Student: The target is an SMI1/KNR4 family protein from Bacilli: MWMNFISKISEIEEKYGDSVNSGVPNTVFSALMKKHNVWPNNEVMGDYKRFLSQVNGIDFNGFILYGISQKTNPDIIDEDVYDIFEMNIIWHEESSNNSYFFLGESGMSWYVYDTFDRVYKELDLPSGDLVNKYSTLDDLLESVLKTALN

The starting design is an 82-residue minibinder: GITEQQADTVKRLRNLVRAHKNRPAFYVYMVALLRKLAEEFPEEIKNELLEKIEKLENLPSMNSKESYEVMEEIFDVIFENA

Modelled complex:
């Protein structure tokens, strides 16, 4: 399961005097849950909440999984977090991206939930061509984090 | 000119560049977006923007002092004429 890969990343980070971010506090989740119409659906929202409860985003070996920054909630003190709402605003400036909910990126890929197809995808950055698809967020996270560790 | 939403997006791009969170994937997207937005300006401003974008793309490193200076020039032209 992808949580084991977070533990491995944490061990590597500690070796170099760094750490992965802690999980997002419950009080922040209450505020996030009240953000209507920013989530594709309840399943994606719930799955992303489970990810955030373990780690507030990832920035490792060029692989980025978005999290919550001070821009979304002033109680967040993590400085190395790419804010999921800010990044979606940026990516949605390109209208061909409007059907995606962006969860992360790497050097040549976007990691998204496709609101039309209702599946998770890896897309080529910047063409948007399909690279992989995943039925669950857990499967996407496992693929991304396994690749980041290689 | 560009819309209020487009200007807000460019402000967010500039903030990431200034925080040194400019990375290869983001840079490729940013350059493409700036070229597209340049089309929304009068011909004189558009040509100035496209010239600066071409200069930026011809620099050997996106993270050099020169690259950051050119990016700031592009942002300045956009905000002065938005």
């Amino acid at each position: 399961m992808w949580m084991n890969f977070i533990s491995k990343i944490s061990e590597i980070e500690e070796k170099y005097g760094d750490s992965v971010n802690s999980g997002v506090p419950n009080t922040v989740f209450s505020a996030l849950m009240k953000k209507h119409n920013v989530w594709p659906n309840n399943e994606v929202m719930g799955d992303y909440k489970r990810f955030l409860s373990q780690v507030n985003g990832i920035d490792f070996n060029g692989f980025i999984l978005y999290g919550i920054s001070q821009k979304t909630n002033p109680d967040i003190i993590d400085e190395d977090v790419y804010d999921i709402f800010e990044m979606n605003i940026i990516w949605h400036e390109e209208s061909s991206n409007n059907s995606y909910f962006f969860l992360g990126e790497s050097g040549m890929s976007w990691y998204v939930y496709d609101t039309f197809d209702r599946v998770y995808k890896e897309l080529d950055l910047p063409s948007g061509d399909l690279v992989n698809k995943y039925s669950t967020l857990d499967d996407l996270l496992e693929s991304v984090l396994k690749t980041a560790l290689n | 000119g560009i819309t209020e939403q487009q200007a807000d997006t460019v402000k967010r791009l500039r903030n990431l560049v200034r925080a040194h969170k400019n990375r290869p994937a983001f840079y490729v997207y940013m350059v493409a977006l700036l070229r597209k937005l340049a089309e929304e300006f009068p011909e004189e401003i558009k040509n100035e923007l496209l010239e600066k974008i071409e200069k930026l793309e011809n620099l050997p490193s996106m993270n050099s002092k020169e690259s950051y200076e050119v990016m700031e020039e592009i942002f300045d032209v956009i905000f002065e004429n938005a």

How does it sit on the target?

Tutor: Every structure and binding effect here is predicted, not measured. On the binder's first helix, T9 hydrogen-bonds to target E93, and R12 lies against target I89 and I90. In the following loop, K21 and R23 meet target Y82, and R23 forms a salt bridge with target E105. On the second helix, Y29 nestles among target I90, W91, E94 and W110, while K36 pairs with E94.

Student: Should T9I be considered a gain-of-binding variant?

Tutor: No, it is predicted to lose binding heavily. Isoleucine keeps threonine's branching but cannot hydrogen-bond to target E93, and the binder has no reliable placement. Both polarity and size may matter here.

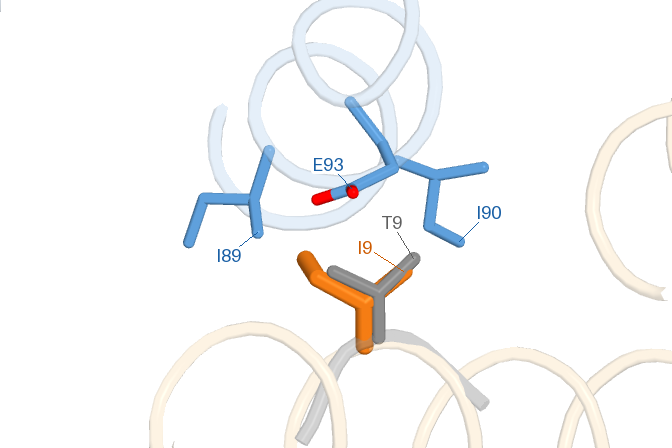
T9I beside target I89, I90 and E93, with the old side chain gray, the new one orange and target residues blue. Only one of the repeated predictions is pictured each time, with dashes for its possible hydrogen bonds; the description keeps to bonds found in a majority of the models.

Student: Would L16A outcompete the working design, which is still the start?

Tutor: No, it is expected to lose badly. L16, on the first helix, only grazes target M87 and I90, yet alanine leaves the docking uncertain. Such light contacts don't explain so large a loss.

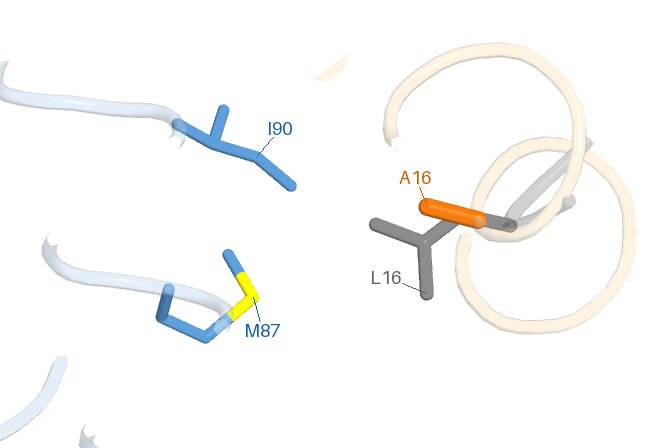
L16A overlaid on the earlier pose, near target M87 and I90.

Student: Would T9L make the binder better?

Tutor: Probably not; it looks far worse, with no convincing modelled complex. Leucine puts a larger, greasy group where threonine bonds to target E93, presumably a poor neighbour for a carboxylate.

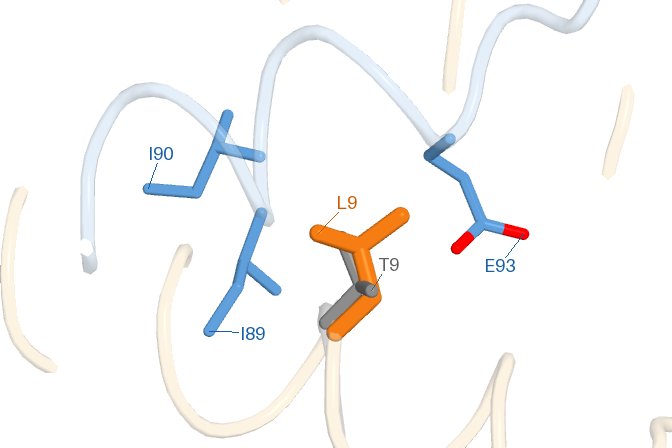
T9L overlaid on the earlier pose, near target I89, I90 and E93.

Student: Evaluate K21T: better binder, worse binder, or equivalent?

Tutor: A much worse binder in the prediction, with no dependable pose. The loop lysine lies along target Y82 and hydrogen-bonds to the backbone of target E79. Threonine is probably too short to do the same.

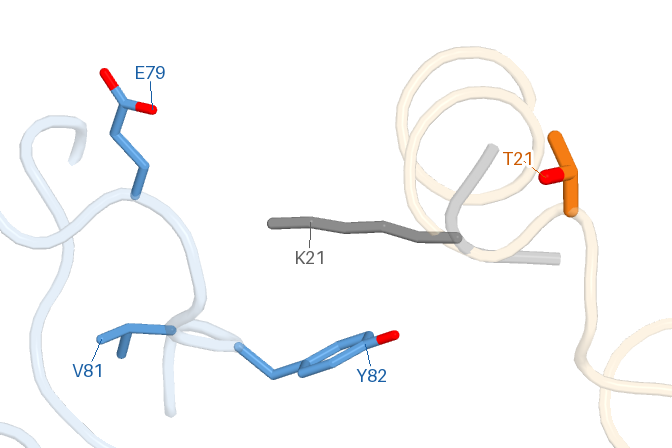
K21T overlaid on the earlier pose, near target E79, V81 and Y82.

Student: Does Y29R count as a gain of binding?

Tutor: No, predicted binding falls sharply, and the placement becomes unclear. Tyrosine rests against target I90, W91, E94 and W110 and hydrogen-bonds to the nearby backbone. A flexible, charged arginine seems ill suited to this largely hydrophobic patch.

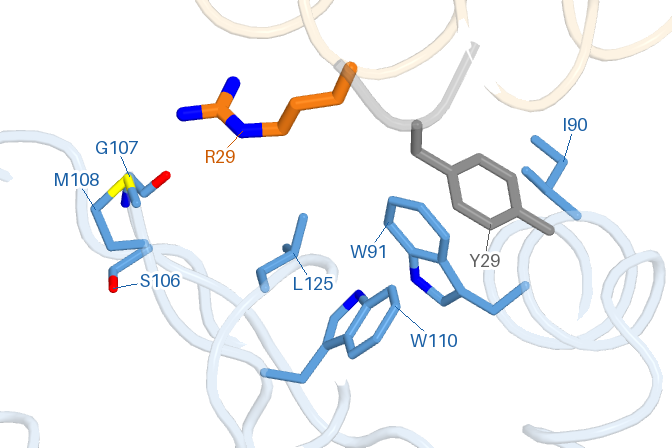
Y29R overlaid on the earlier pose, near target I90, W91 and W110.

Student: Would Y29I outcompete the working design?

Tutor: No, it is predicted to lose by a wide margin, without a settled pose. Being hydrophobic is apparently not enough: branched isoleucine probably cannot cover target I90 and W91 as a flat ring does.

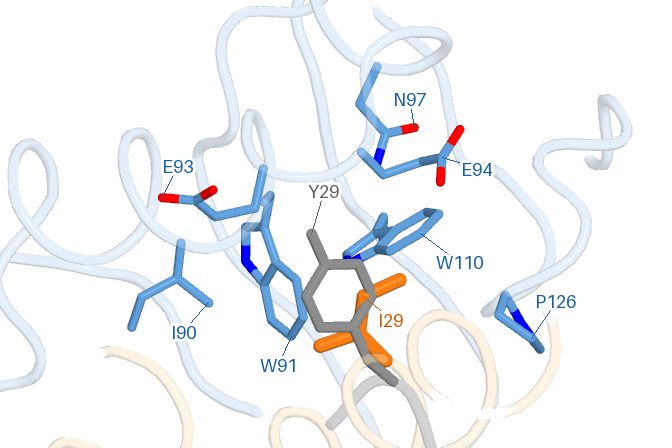
Y29I among target I90, W91, E94 and W110.

Student: Would R23F improve the binder?

Tutor: Probably not; it looks worse, and its modelled position is uncertain. Arginine leans on target I64 and Y82 while pairing with target E105. Phenylalanine offers nonpolar surface but no charge, which may account for the loss.

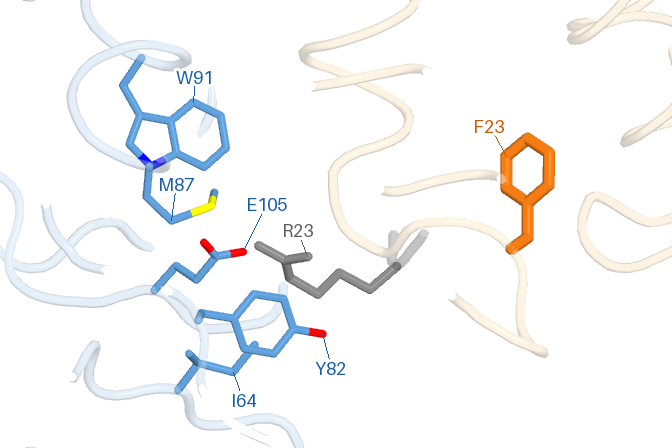
R23F overlaid on the earlier pose, near target I64, Y82 and E105.

Student: Is T9S better, worse, or equivalent?

Tutor: Far worse, as computed, with no trustworthy docking. Serine retains a hydroxyl that could reach target E93, so that group alone seems insufficient. Threonine's methyl may add contact or hold the hydroxyl in place.

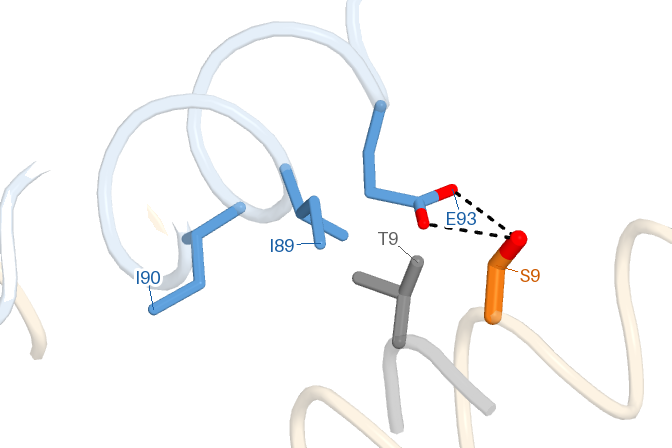
T9S beside target I89, I90 and E93.

Student: Is R23N a gain-of-binding variant?

Tutor: No, it is expected to lose binding, and no clear pose emerges. Asparagine is polar but short and neutral, so it probably replaces neither the salt bridge to target E105 nor the contact with target I64 and Y82.

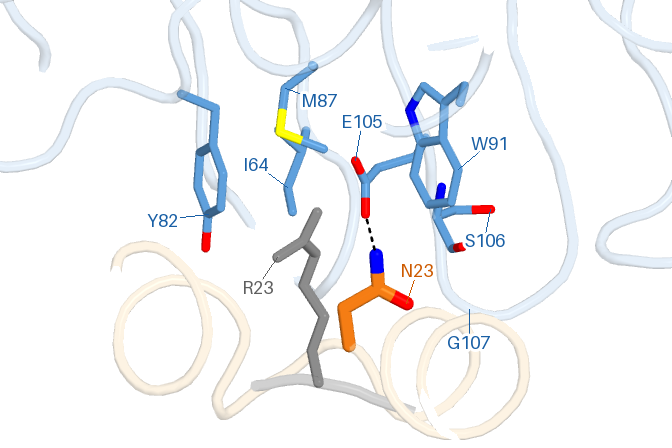
R23N near target I64, Y82 and E105.

Student: Would R23Y beat the working design for the target?

Tutor: No, it is predicted to fall far behind, with its placement in doubt. Tyrosine cannot form arginine's salt bridge with target E105. The contacts don't explain why it fares worse than phenylalanine.

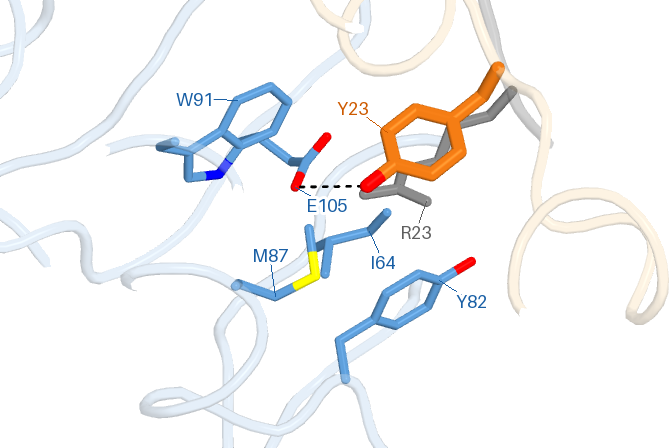
R23Y near target I64, Y82 and E105.

Student: Would Q6Y make the binder better?

Tutor: Probably not; the prediction is far worse and gives no reliable complex. Q6, early in the first helix, only brushes target E93. A bulky ring may fit poorly there, but the contacts leave the cause open.

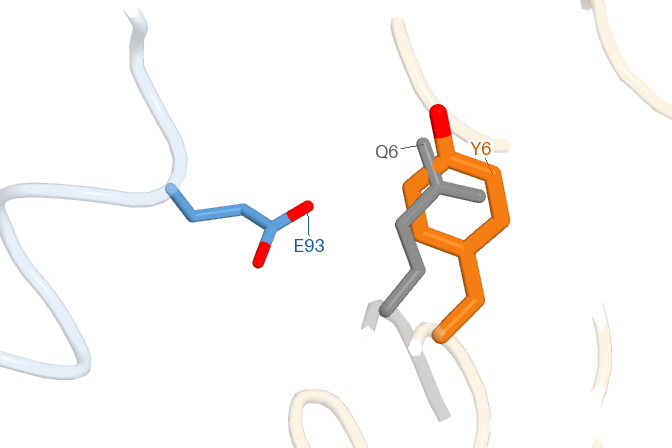
Q6Y overlaid on the earlier pose, near target E93.

Student: Evaluate L13I: better, worse, or equivalent?

Tutor: A better binder, as modelled. Leucine at this first-helix position hardly reaches target I90, whereas isoleucine sits against it, and binder F26 gains contact with I90 too. Branching nearer the backbone may fit this hydrophobic spot more snugly. L13I enters the working design.

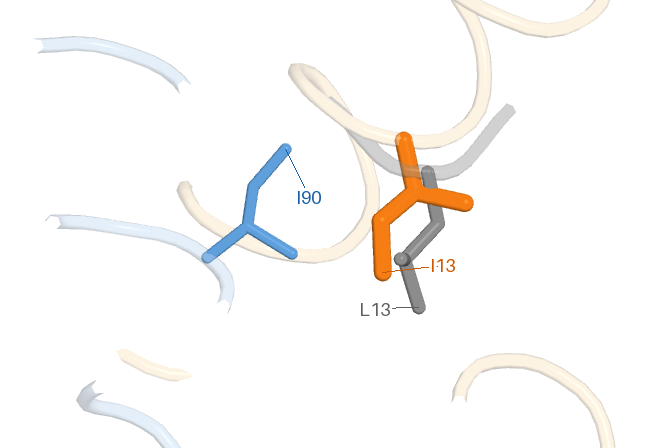
L13I beside target I90.

Student: On that background, should Y29F be considered a gain of binding?

Tutor: Yes, it gains predicted binding. Phenylalanine gives up the hydrogen bonds to the backbone of target I90, W91 and E94 but still rests against those residues, suggesting that the ring is what matters. Elsewhere, binder L16 gains contact with target Y82 and M87, and binder H20 with Y82, while K21 lets go of the target. The working design becomes L13I/Y29F.

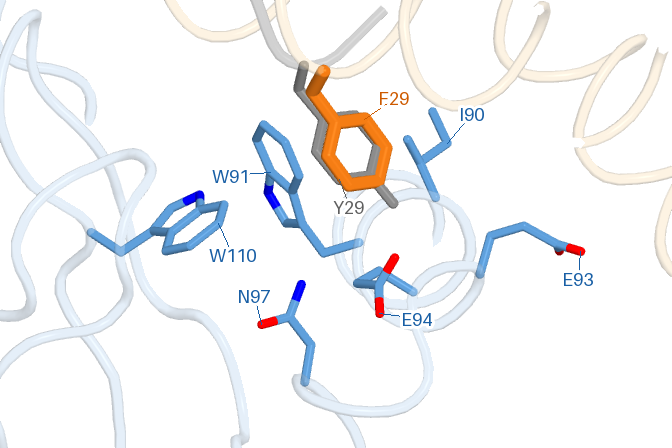
Y29F among target I90, W91 and E94.

Student: Would T9F outcompete that design?

Tutor: No, it is expected to lose heavily, with no stable placement. A large ring replaces the hydrogen bond to target E93. Taken with isoleucine, leucine and serine, this suggests the site needs threonine's particular combination of shape and hydroxyl.

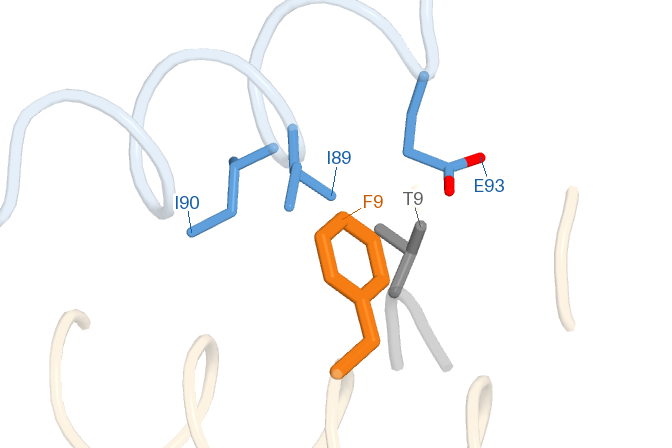
T9F beside target I89, I90 and E93.

Student: Would R23L improve the binder?

Tutor: Probably not; it looks far worse in the prediction. Leucine still touches target Y82 but loses the hydrogen bond to it, the contact with target I64 and the salt bridge to target E105. A new hydrogen bond from the backbone of binder N22 to Y82, and contact between binder F29 and target W110, don't compensate. Arginine's reach and charge both seem important.

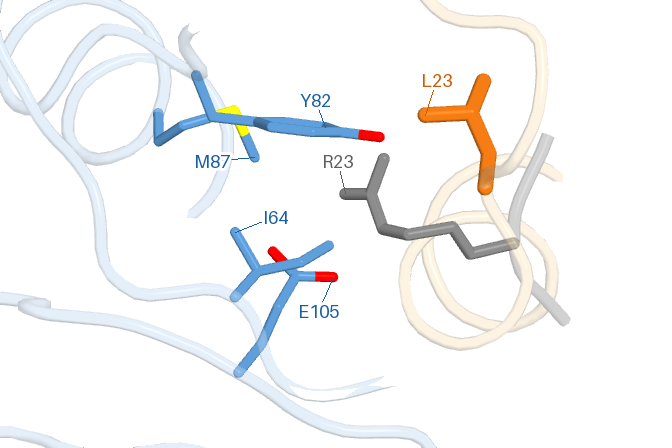
R23L near target I64, Y82 and E105.

Student: Is H20G a better binder, a worse one, or equivalent?

Tutor: Better, by prediction. The loop histidine touches target D80 and Y82, while glycine makes no lasting contact. However, binder K21 regains target Y82 and a hydrogen bond to the backbone of target V81, as binder L16 leaves target Y82 and M87. Glycine's flexibility may let the loop seat its lysine. The working design is now L13I/H20G/Y29F.

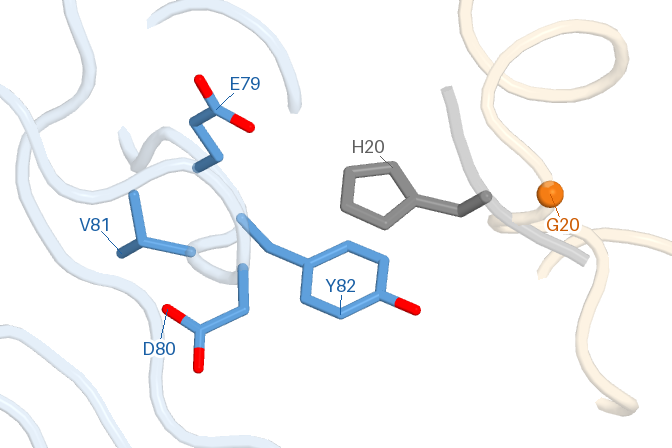
H20G near target E79, D80, V81 and Y82.

Student: Does V28N gain binding?

Tutor: No, predicted binding is about the same. Valine on the second helix touches target P126, and asparagine has no persistent partner, so that contact seems to contribute little. The working design keeps valine.

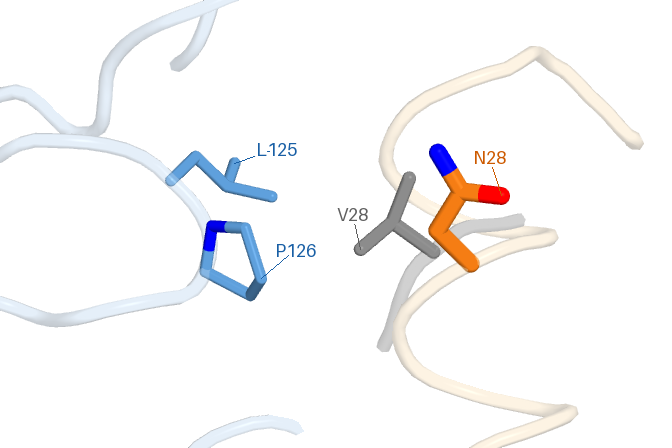
V28N near target L125 and P126.

Student: Would F26L outcompete the working design?

Tutor: Yes, plausibly, and by a large predicted margin. On the second helix, phenylalanine only skims target M87, I90, W91 and E105. Leucine touches just as lightly and drops M87, but binder A25 now meets target W91. The smaller side chain may let the helix settle closer. F26L is carried forward.

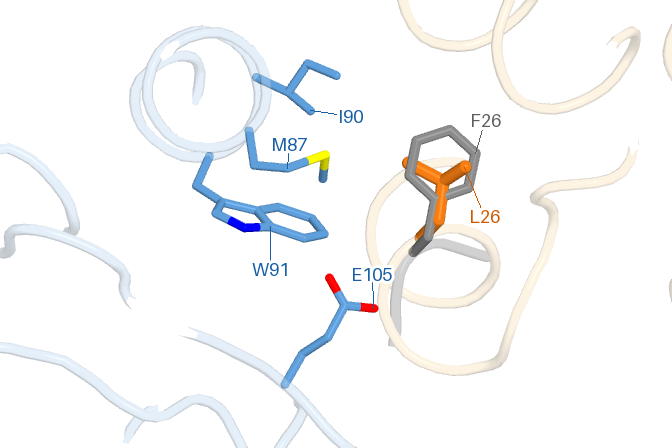
F26L among target M87, I90, W91 and E105.

Student: Would L26E then make the binder better?

Tutor: Probably not; it looks far worse, with no credible modelled pose. Glutamate would put a negative charge near the target's hydrophobic I90 and W91 and acidic E105, probably an unfavourable setting. Leucine stays.

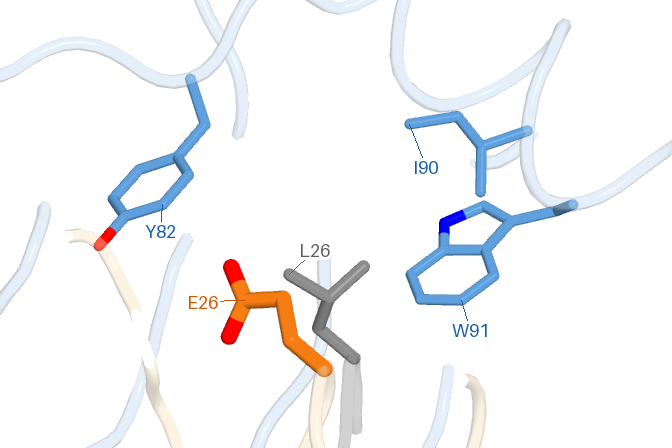
L26E overlaid on the earlier pose, near target Y82, I90 and W91.

Student: Which design ranks best overall?

Tutor: The one with the mutations L13I/H20G/F26L/Y29F, predicted to be far better than the start and to have a well-defined interface: GITEQQADTVKRIRNLVRAGKNRPALYVFMVALLRKLAEEFPEEIKNELLEKIEKLENLPSMNSKESYEVMEEIFDVIFENA

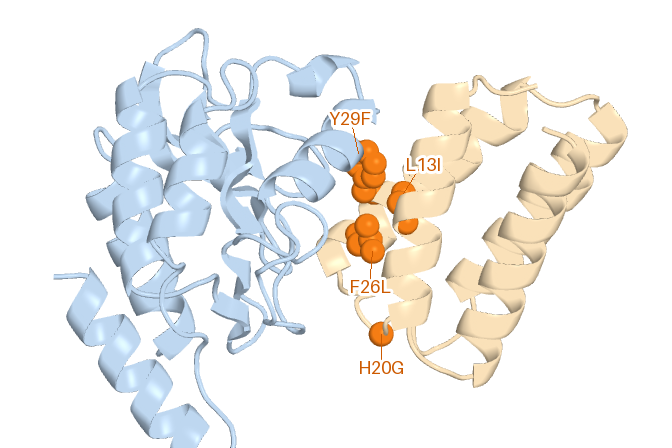
The final complex, with the target pale blue, the binder pale orange and the L13I/H20G/F26L/Y29F changes as orange spheres.

Student: So what does this target want from a binder?

Tutor: The predictions favor a close hydrophobic fit around target I90 and W91, with isoleucine at binder position 13, an aromatic ring at 29, preferably phenylalanine, and leucine at 26 beside the small A25. Around that patch, they favor specific polar partners: binder T9 for target E93, R23 for target E105, and K21 for the target backbone at E79 and V81, with glycine at binder position 20. Binder R12 and K36 form salt bridges with target E86 and E94, though no variant tests them.

Binder position 28 tolerates asparagine. The predictions argue against replacing the binder's T9 or R23, shortening L16 or K21, putting tyrosine at 6, removing the ring at 29, or placing an acidic side chain at 26.